# Substitutions at the interface of a nanobody designed against PqqD

The target was coenzyme PQQ synthesis protein D (PqqD) from Amycolatopsis: MKLAKNVVFCETEYGAVLLDEASGLYWTLNPTGALAMGVLLDGKDKGDAVEAVVELYPASRDIVSTDVSNLLDQLHEAGLVEEK

The starting binder was a 122-residue nanobody: EVQLQASGGGFVQPGGSLRLSCAASGSSISDYSVGWFRQAPGKEREFVSAIFLGGGGLSYYADSVKGRFTISRDNSKNTVYLQMNSLRAEDTATYYCAPLLVYGSGSYYRYWGQGTQVTVSS

A model of the two together, with the target as the first chain:
Amino acid sequence: MKLAKNVVFCETEYGAVLLDEASGLYWTLNPTGALAMGVLLDGKDKGDAVEAVVELYPASRDIVSTDVSNLLDQLHEAGLVEEK
Amino acid sequence: EVQLQASGGGFVQPGGSLRLSCAASGSSISDYSVGWFRQAPGKEREFVSAIFLGGGGLSYYADSVKGRFTISRDNSKNTVYLQMNSLRAEDTATYYCAPLLVYGSGSYYRYWGQGTQVTVSS
Repeated sequence: MKLAKNVVFCETEYGAVLLDEASGLYWTLNPTGALAMGVLLDGKDKGDAVEAVVELYPASRDIVSTDVSNLLDQLHEAGLVEEK
Repeated sequence: EVQLQASGGGFVQPGGSLRLSCAASGSSISDYSVGWFRQAPGKEREFVSAIFLGGGGLSYYADSVKGRFTISRDNSKNTVYLQMNSLRAEDTATYYCAPLLVYGSGSYYRYWGQGTQVTVSS
């Protein structure tokens, strides 16, 4: 998984931003979304992203797995990410 | 509905500095993430810098201006600034400021205004 053309990932103290530099549209990520995105952009898979989240945040694996899948679907639909 | 107007452009020699202002009317600038864009004749509009809401006012810069430009926000003056240092000929453009819009916010209408001309020439 990689960022689409003109999209940048900006980590923040409390999450992250995905900014489309061409359109000036952006998407905000909370801390768990930012963590998951960081793992995926490092070339690892969805399972690795889920493990990273559950290690740091008290949440069920099934809920986190669903949330990560939903995030990826939303980012694909918005054109912010591409499959490798 | 916010309208942002850029000002402060001018003629400057290479290596010089200018500070641009982005003033809000009709709303408070503190409610918006703001971006600077520029357009040179015959080129498409290009992103320059952004300042976001939250997180202590995270700032972001296009690679071409990193280390030379600084974006800042002064809510008491209802204004965002772009400090441009070490200016180069390739920075010559009309500069615009506009609100940055969040995906899913409904309306993506954006007023660009007339911008402000920056000309860097020896």

Residues are numbered sequentially along each chain, without an antibody numbering scheme. All structures and outcomes were computed, and none came from an experiment.

The site lay mainly on the target's strands. The binder's CDR3 ran alongside target G24 to W27, with L101 and Y103 forming backbone hydrogen bonds, while S33, F52, L100 and V102 gathered around target Y26. Binder F47, F52, L58 and Y60 covered a neighbouring patch that included target V8, C10, T12, V17, L19 and E21. Each round altered the best design so far, termed the template, and was compared with it.

## Round 1: L100S and Y103F

Introducing L100S and Y103F into the binder lowered its predicted affinity. In CDR3, L100 had rested against target G24 and Y26, and Y103 against target W27 and A78. The variant could not be placed with confidence. Serine offers much less nonpolar surface than leucine, which may have mattered more than the lost tyrosine hydroxyl.

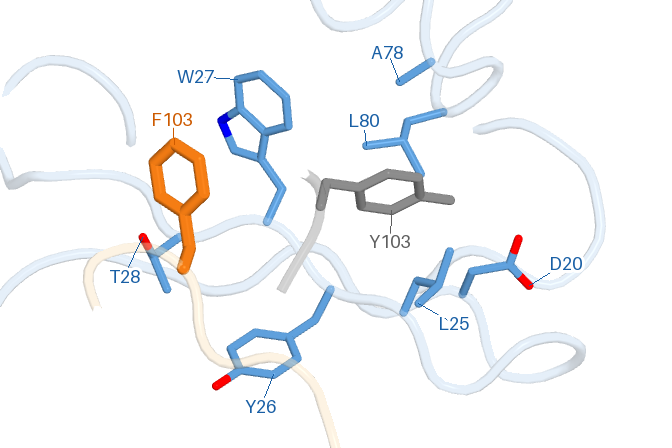
Y103F near target W27 and A78, overlaid on the template's pose, with the old side chain gray, the new one orange and target residues blue. The close-ups each come from a single predicted structure, whose polar contacts are dashed; some don't hold up in repeat predictions, and the text doesn't count them.

## Round 2: S33F and F52V

S33F with F52V was predicted to impair binding. S33 in CDR1 had hydrogen-bonded to target Y26, and F52 in CDR2 had covered target V17, L19 and Y26. No reliable pose emerged. A ring at 33 may have crowded the target tyrosine, while valine at 52 may have left the hydrophobic patch underfilled.

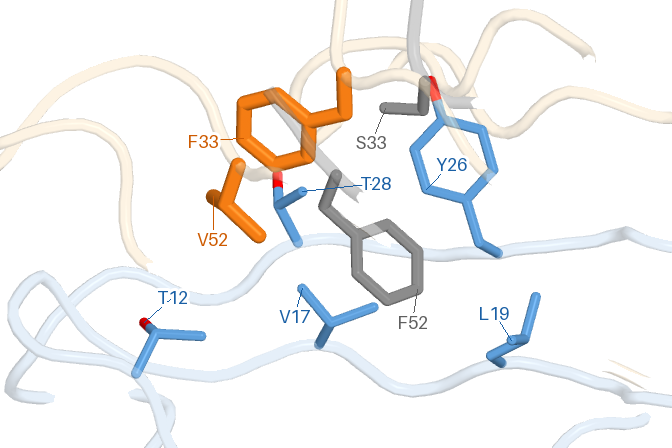
S33F and F52V beside target V17, L19 and Y26.

## Round 3: V102I and R110K

With V102I and R110K, the modelled complex seemed more loosely bound. V102 had touched target Y26, and R110, also in CDR3, had hydrogen-bonded to the backbone of target S23. Although both substitutions were conservative, the binder's position became uncertain. Lysine keeps the charge but lacks arginine's reach and planar array of donors, a possible cause.

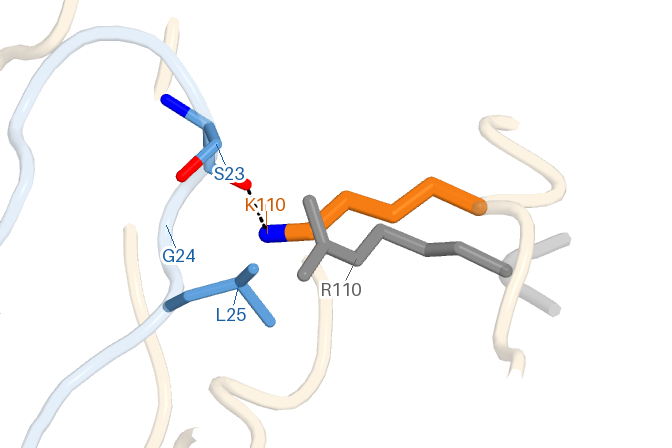
R110K near target S23 and G24.

## Round 4: L100I and Y103N

When L100I and Y103N were applied, predicted binding went down, and no dependable pose was found. Isoleucine branches closer to the backbone than leucine and may have fitted target G24 and Y26 less well. Asparagine removed the ring that had lain against target W27 and A78.

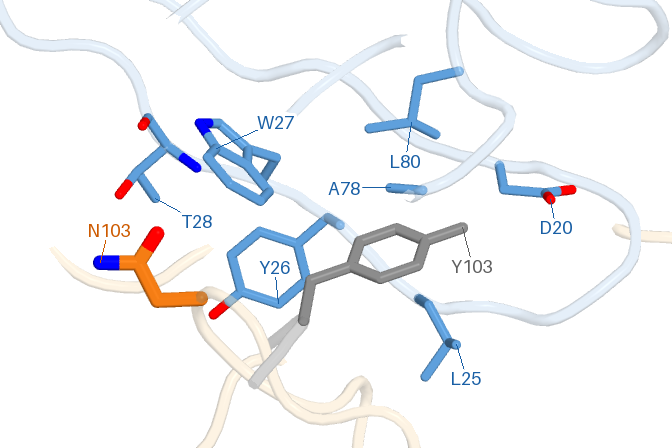
Y103N near target W27 and A78, overlaid on the template's pose.

## Round 5: L100N and Y103R

Once L100N and Y103R were introduced, the nanobody was predicted to be a weaker binder. Its placement was again unresolved. Polar and charged groups had replaced side chains that packed on target Y26 and W27, and burying such groups is costly without partners. The starting design remained the template.

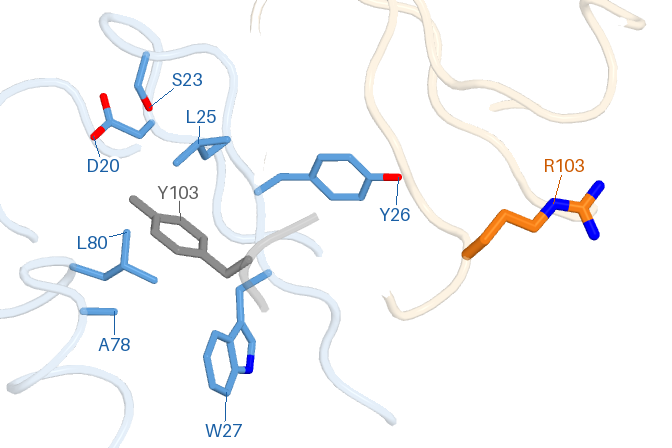
Y103R near target W27 and A78, overlaid on the template's pose.

## Round 6: S33T and L58N

Introducing S33T and L58N raised the predicted affinity greatly. T33 preserved serine's packing and hydrogen bond with target Y26. In CDR2, N58 kept leucine's contact with target T12 and added a hydrogen bond to the backbone of target E13. A short amide suits the exposed backbone of a loop, so this bond plausibly contributed, although neither substitution was tested alone.

Nearby, binder F52 exchanged target L19 and Y26 for C10, and binder R110 gained a bond to the backbone of target G24. This variant became the template.

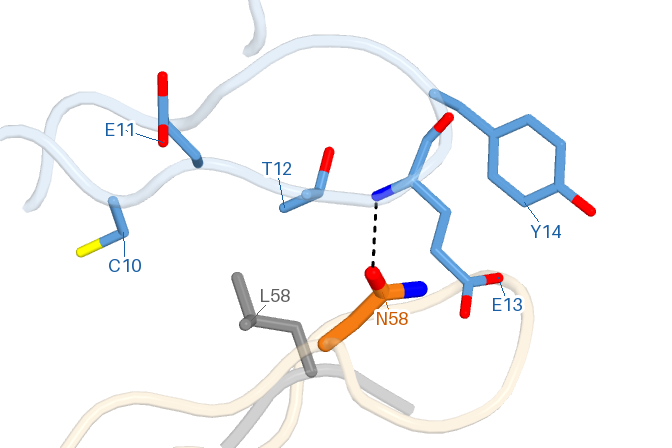
L58N beside target T12 and E13.

## Round 7: L101Y and V102Q

L101Y with V102Q was predicted to improve binding. Y101 retained the backbone hydrogen bonds to target G24 and Y26 but lost a contact leucine had made with target L25. Q102 still packed on target Y26 and also hydrogen-bonded to target T28, which valine's side chain could not do. That bond offered the most direct explanation, though the tyrosine may have contributed. Both substitutions were carried forward.

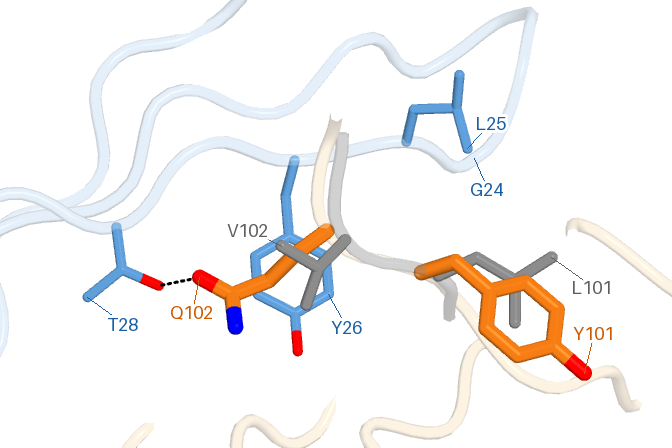
L101Y and V102Q along target G24, L25, Y26 and T28.

## Round 8: Y101V and R110P

With Y101V and R110P, the modelled complex seemed far more loosely bound, and its arrangement was uncertain. Proline cannot donate the hydrogen bond that R110 had made to target S23, and it restricts the backbone. Together with the smaller valine, it may have disturbed the pairing of residue 101 with target G24 and Y26.

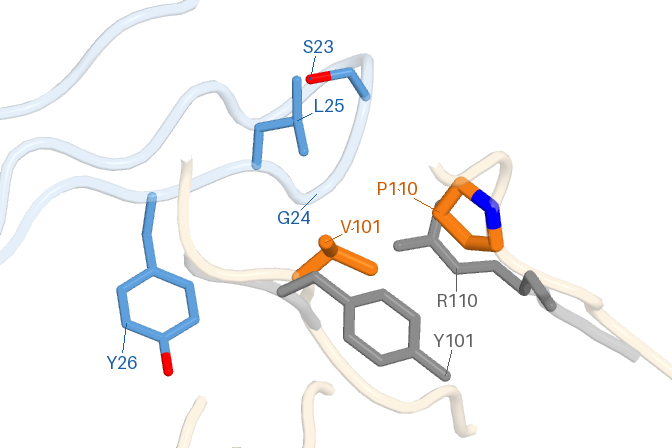
Y101V and R110P near target S23 to Y26.

## Round 9: F52A and R110K

When F52A and R110K were applied, predicted binding fell sharply, leaving no trustworthy pose. Alanine removed the ring that covered target C10, V17 and Y26 in the template, and lysine again altered the donor to target S23. Either change could have been responsible.

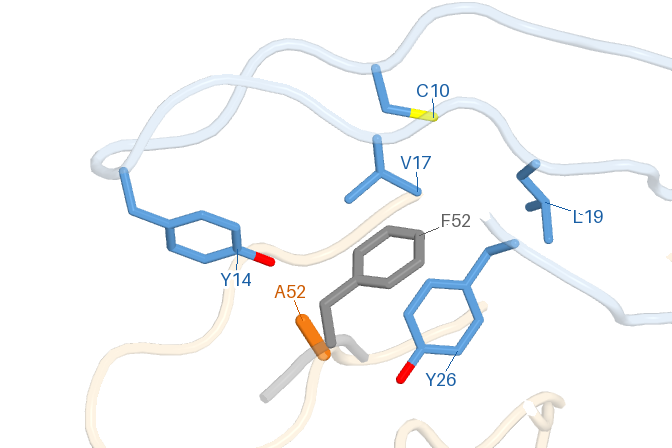
F52A near target C10, V17 and Y26, overlaid on the template's pose.

## Round 10: S28T and T33A

Once S28T and T33A were introduced, the nanobody was predicted to be a tighter binder. Binder residue 28, in CDR1, made no persistent contact before or after. A33 still packed on target Y26 but gave up threonine's hydrogen bond. The contacts did not explain the gain, though they suggested that this bond was dispensable and a small side chain sufficed. The variant became the template.

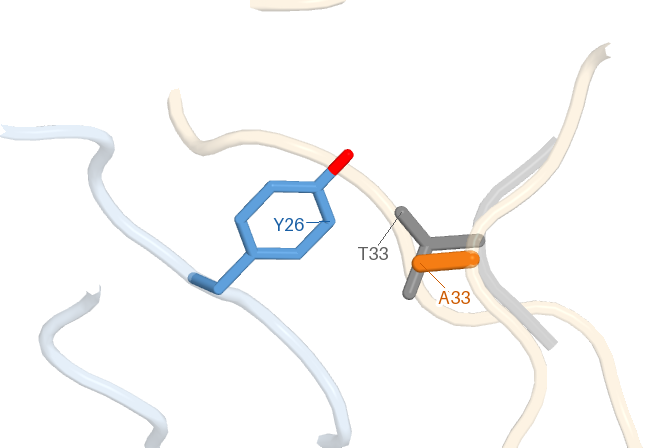
T33A beside target Y26.

## Round 11: L100T and Q102V

Introducing L100T and Q102V lowered the predicted affinity greatly, and the binder could not be positioned reliably. Threonine offered less nonpolar surface to target G24 and Y26, while the return to valine removed the amide that had bonded to target T28. Every replacement of L100 had now accompanied a decline, though always alongside another substitution.

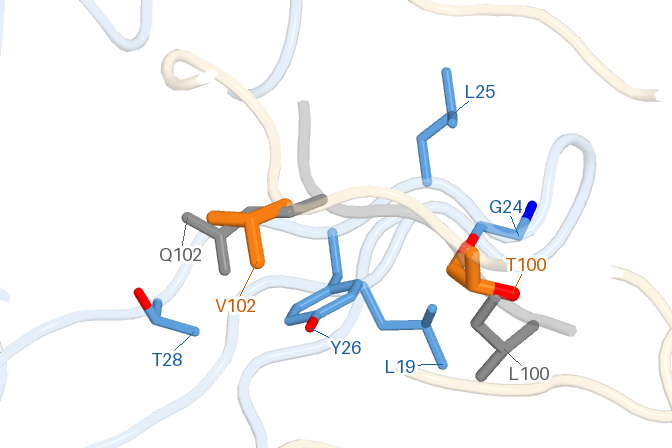
L100T and Q102V near target G24, Y26 and T28.

## Round 12: Y101L and R110Y

Y101L with R110Y was expected to impair binding severely. L101 kept the backbone bonds to target G24 and Y26. Y110 bonded to the backbone of target S23, as arginine had, and added packing on that residue and a bond to the backbone of target G24. More contacts thus gave no predicted advantage. The loss of arginine's charge or of the ring at 101 may have outweighed them.

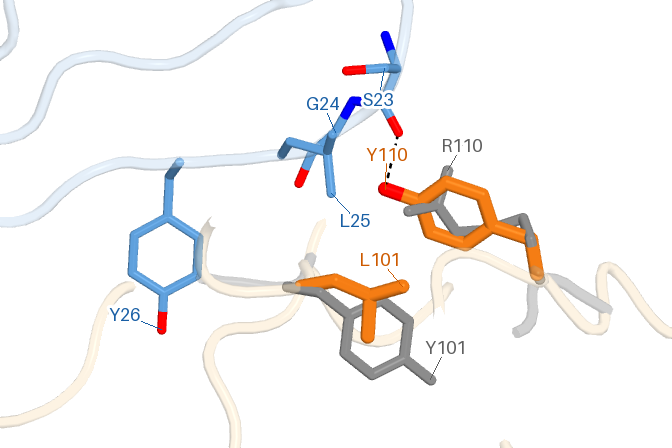
Y101L and R110Y beside target S23 to Y26.

## Round 13: G54M and Y101F

With G54M and Y101F, the modelled complex seemed more loosely bound. G54 in CDR2 had only grazed target E13, and methionine found no lasting contact. F101 preserved the backbone pairing, and binder F52 gained contact with target Y26. These contacts left the decline unexplained, but glycine's flexibility or tyrosine's hydroxyl may have helped shape the binder's loops.

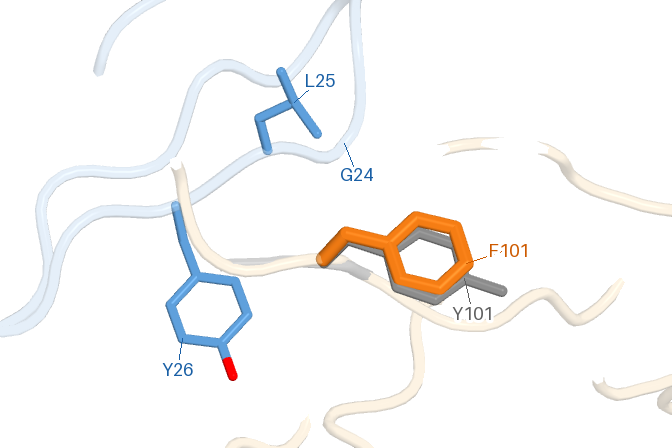
Y101F beside target G24, L25 and Y26.

## Round 14: A33R and N58Y

When A33R and N58Y were applied, predicted binding dropped steeply. R33 packed on target Y26 and restored a hydrogen bond to it. Y58 met target Y14 but lost asparagine's packing on target T12 and E13 and its backbone bond to the latter. Binder F52 lost target C10 and L19, and binder Y60 also lost target L19, suggesting that the larger side chains had pushed the binder off this hydrophobic patch.

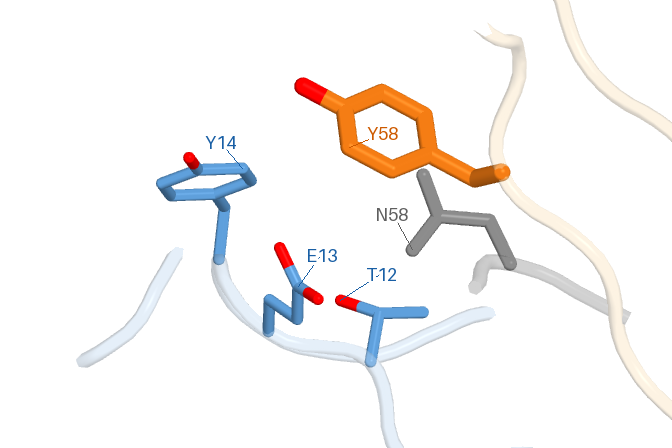
N58Y beside target T12, E13 and Y14.

## Round 15: N58K and R110N

Once N58K and R110N were introduced, the nanobody was predicted to be a much weaker binder, with no well-defined pose. Both original residues had hydrogen-bonded to target backbone, N58 at E13 and R110 at S23. Lysine was perhaps too long for the first site, despite the nearby glutamate, and asparagine too short for the second.

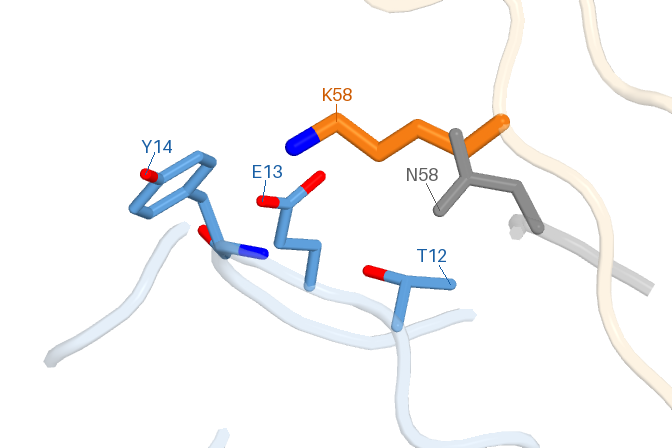
N58K near target T12, E13 and Y14.

## Round 16: L53Y and G57Y

Introducing L53Y and G57Y left the predicted affinity about the same. In CDR2, residue 53 traded a glancing contact with target Y26 for one with target Y14. Y57 packed on target E13, which glycine had only brushed, and binder F52 gained contact with target Y26. These apparently peripheral positions accepted rings without clear benefit, and the template was retained.

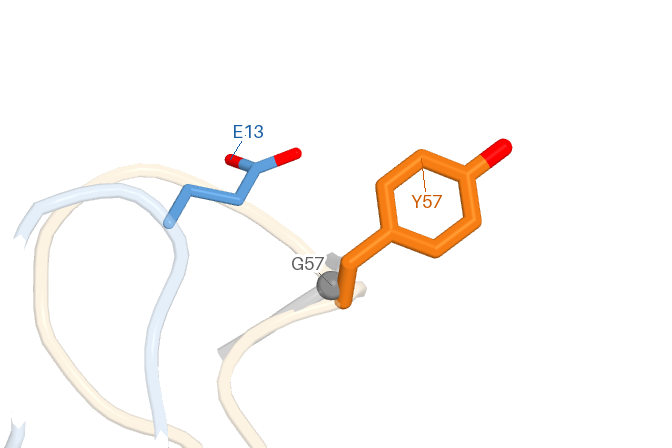
G57Y beside target E13.

## Round 17: Y103F and Y108R

Y103F with Y108R was predicted to impair binding. F103 kept the backbone bond to target Y26 and the packing on target W27 and A78, and also reached target L25. In CDR3, R108 scarcely met that leucine, which Y108 had packed against, and binder Y60 lost packing on target L19 and E21. A charged group is a poor partner for leucine, making Y108R the likelier cause, though Y103F could not be excluded.

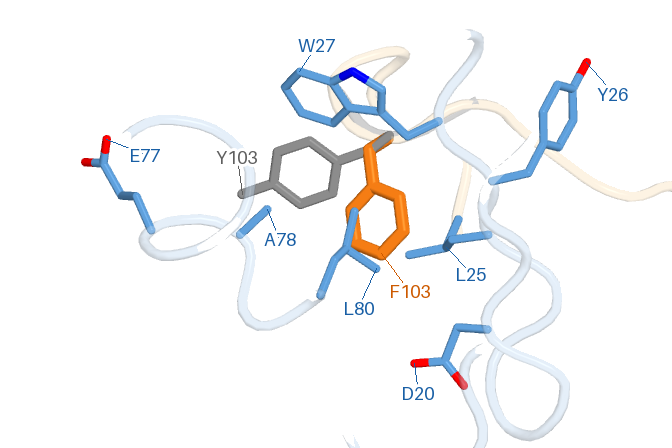
Y103F among target L25, W27 and A78.

## Round 18: Y101F and Q102G

With Y101F and Q102G, the modelled complex seemed much more loosely bound. F101 again kept its backbone bonds, but G102 lost the hydrogen bond to target T28 and most of the contact with target Y26. The decline exceeded that in round 13, which shared Y101F, consistent with a substantial role for the glutamine.

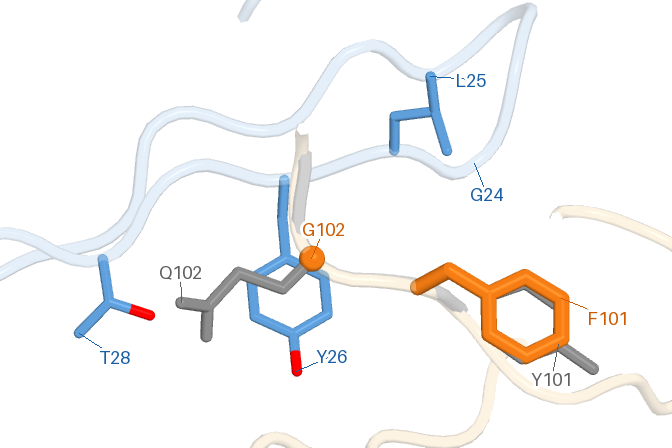
Y101F and Q102G along target G24, Y26 and T28.

## Round 19: A33M and N58Q

When A33M and N58Q were applied, predicted binding went down markedly, and the pose could not be established. Methionine may have crowded target Y26, where alanine had fitted. Glutamine kept the amide, but its extra methylene may have misplaced it relative to the backbone of target E13.

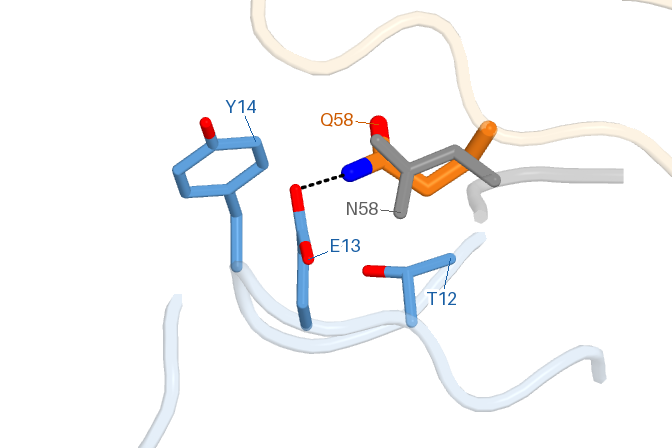
N58Q near target T12, E13 and Y14.

## The final design

The best design was the template from round 10: EVQLQASGGGFVQPGGSLRLSCAASGSTISDYAVGWFRQAPGKEREFVSAIFLGGGGNSYYADSVKGRFTISRDNSKNTVYLQMNSLRAEDTATYYCAPLYQYGSGSYYRYWGQGTQVTVSS

It carried S28T, S33A, L58N, L101Y and V102Q relative to the start. Its interface was modelled with confidence, and its predicted binding was far stronger than that of the starting nanobody.

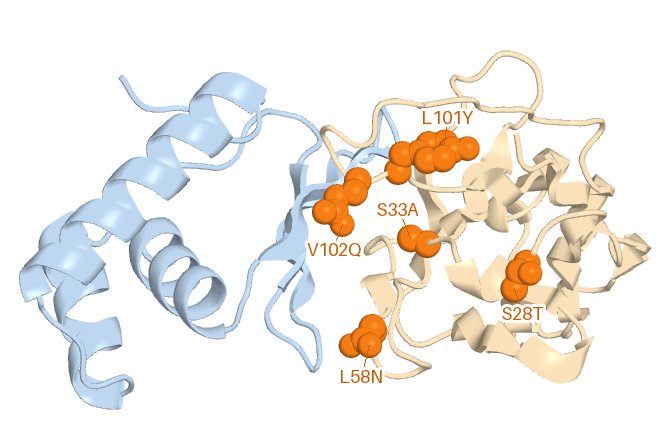
The final complex, with the target pale blue, the binder pale orange and side chains that differ from the start shown as orange spheres.

## What the predictions favored against PqqD

Because substitutions came in pairs, preferences at single positions remained inferences. The predictions favored a CDR3 whose backbone paired with target G24 and Y26 through binder residues 101 and 103, with tyrosine at both. Around target Y26 they favored leucine at binder position 100, a small residue such as alanine at 33, and a glutamine at 102 able to reach target T28.

Aromatic binder residues covered the nonpolar surfaces: F52 on target C10, V17 and L19, Y103 on target W27 and A78, and Y108 on target L25. Framework residues F47 and Y60, never varied, covered target L19 and E21. At the edges, the preferred binder residues were N58 and R110, which bonded to the backbone of target E13 and S23, respectively.

The predictions argued against bulk at binder positions 33 and 58, smaller side chains at 52 and 102, charge at 103 and 108, and replacing L100, Y101 or R110, even with similar residues.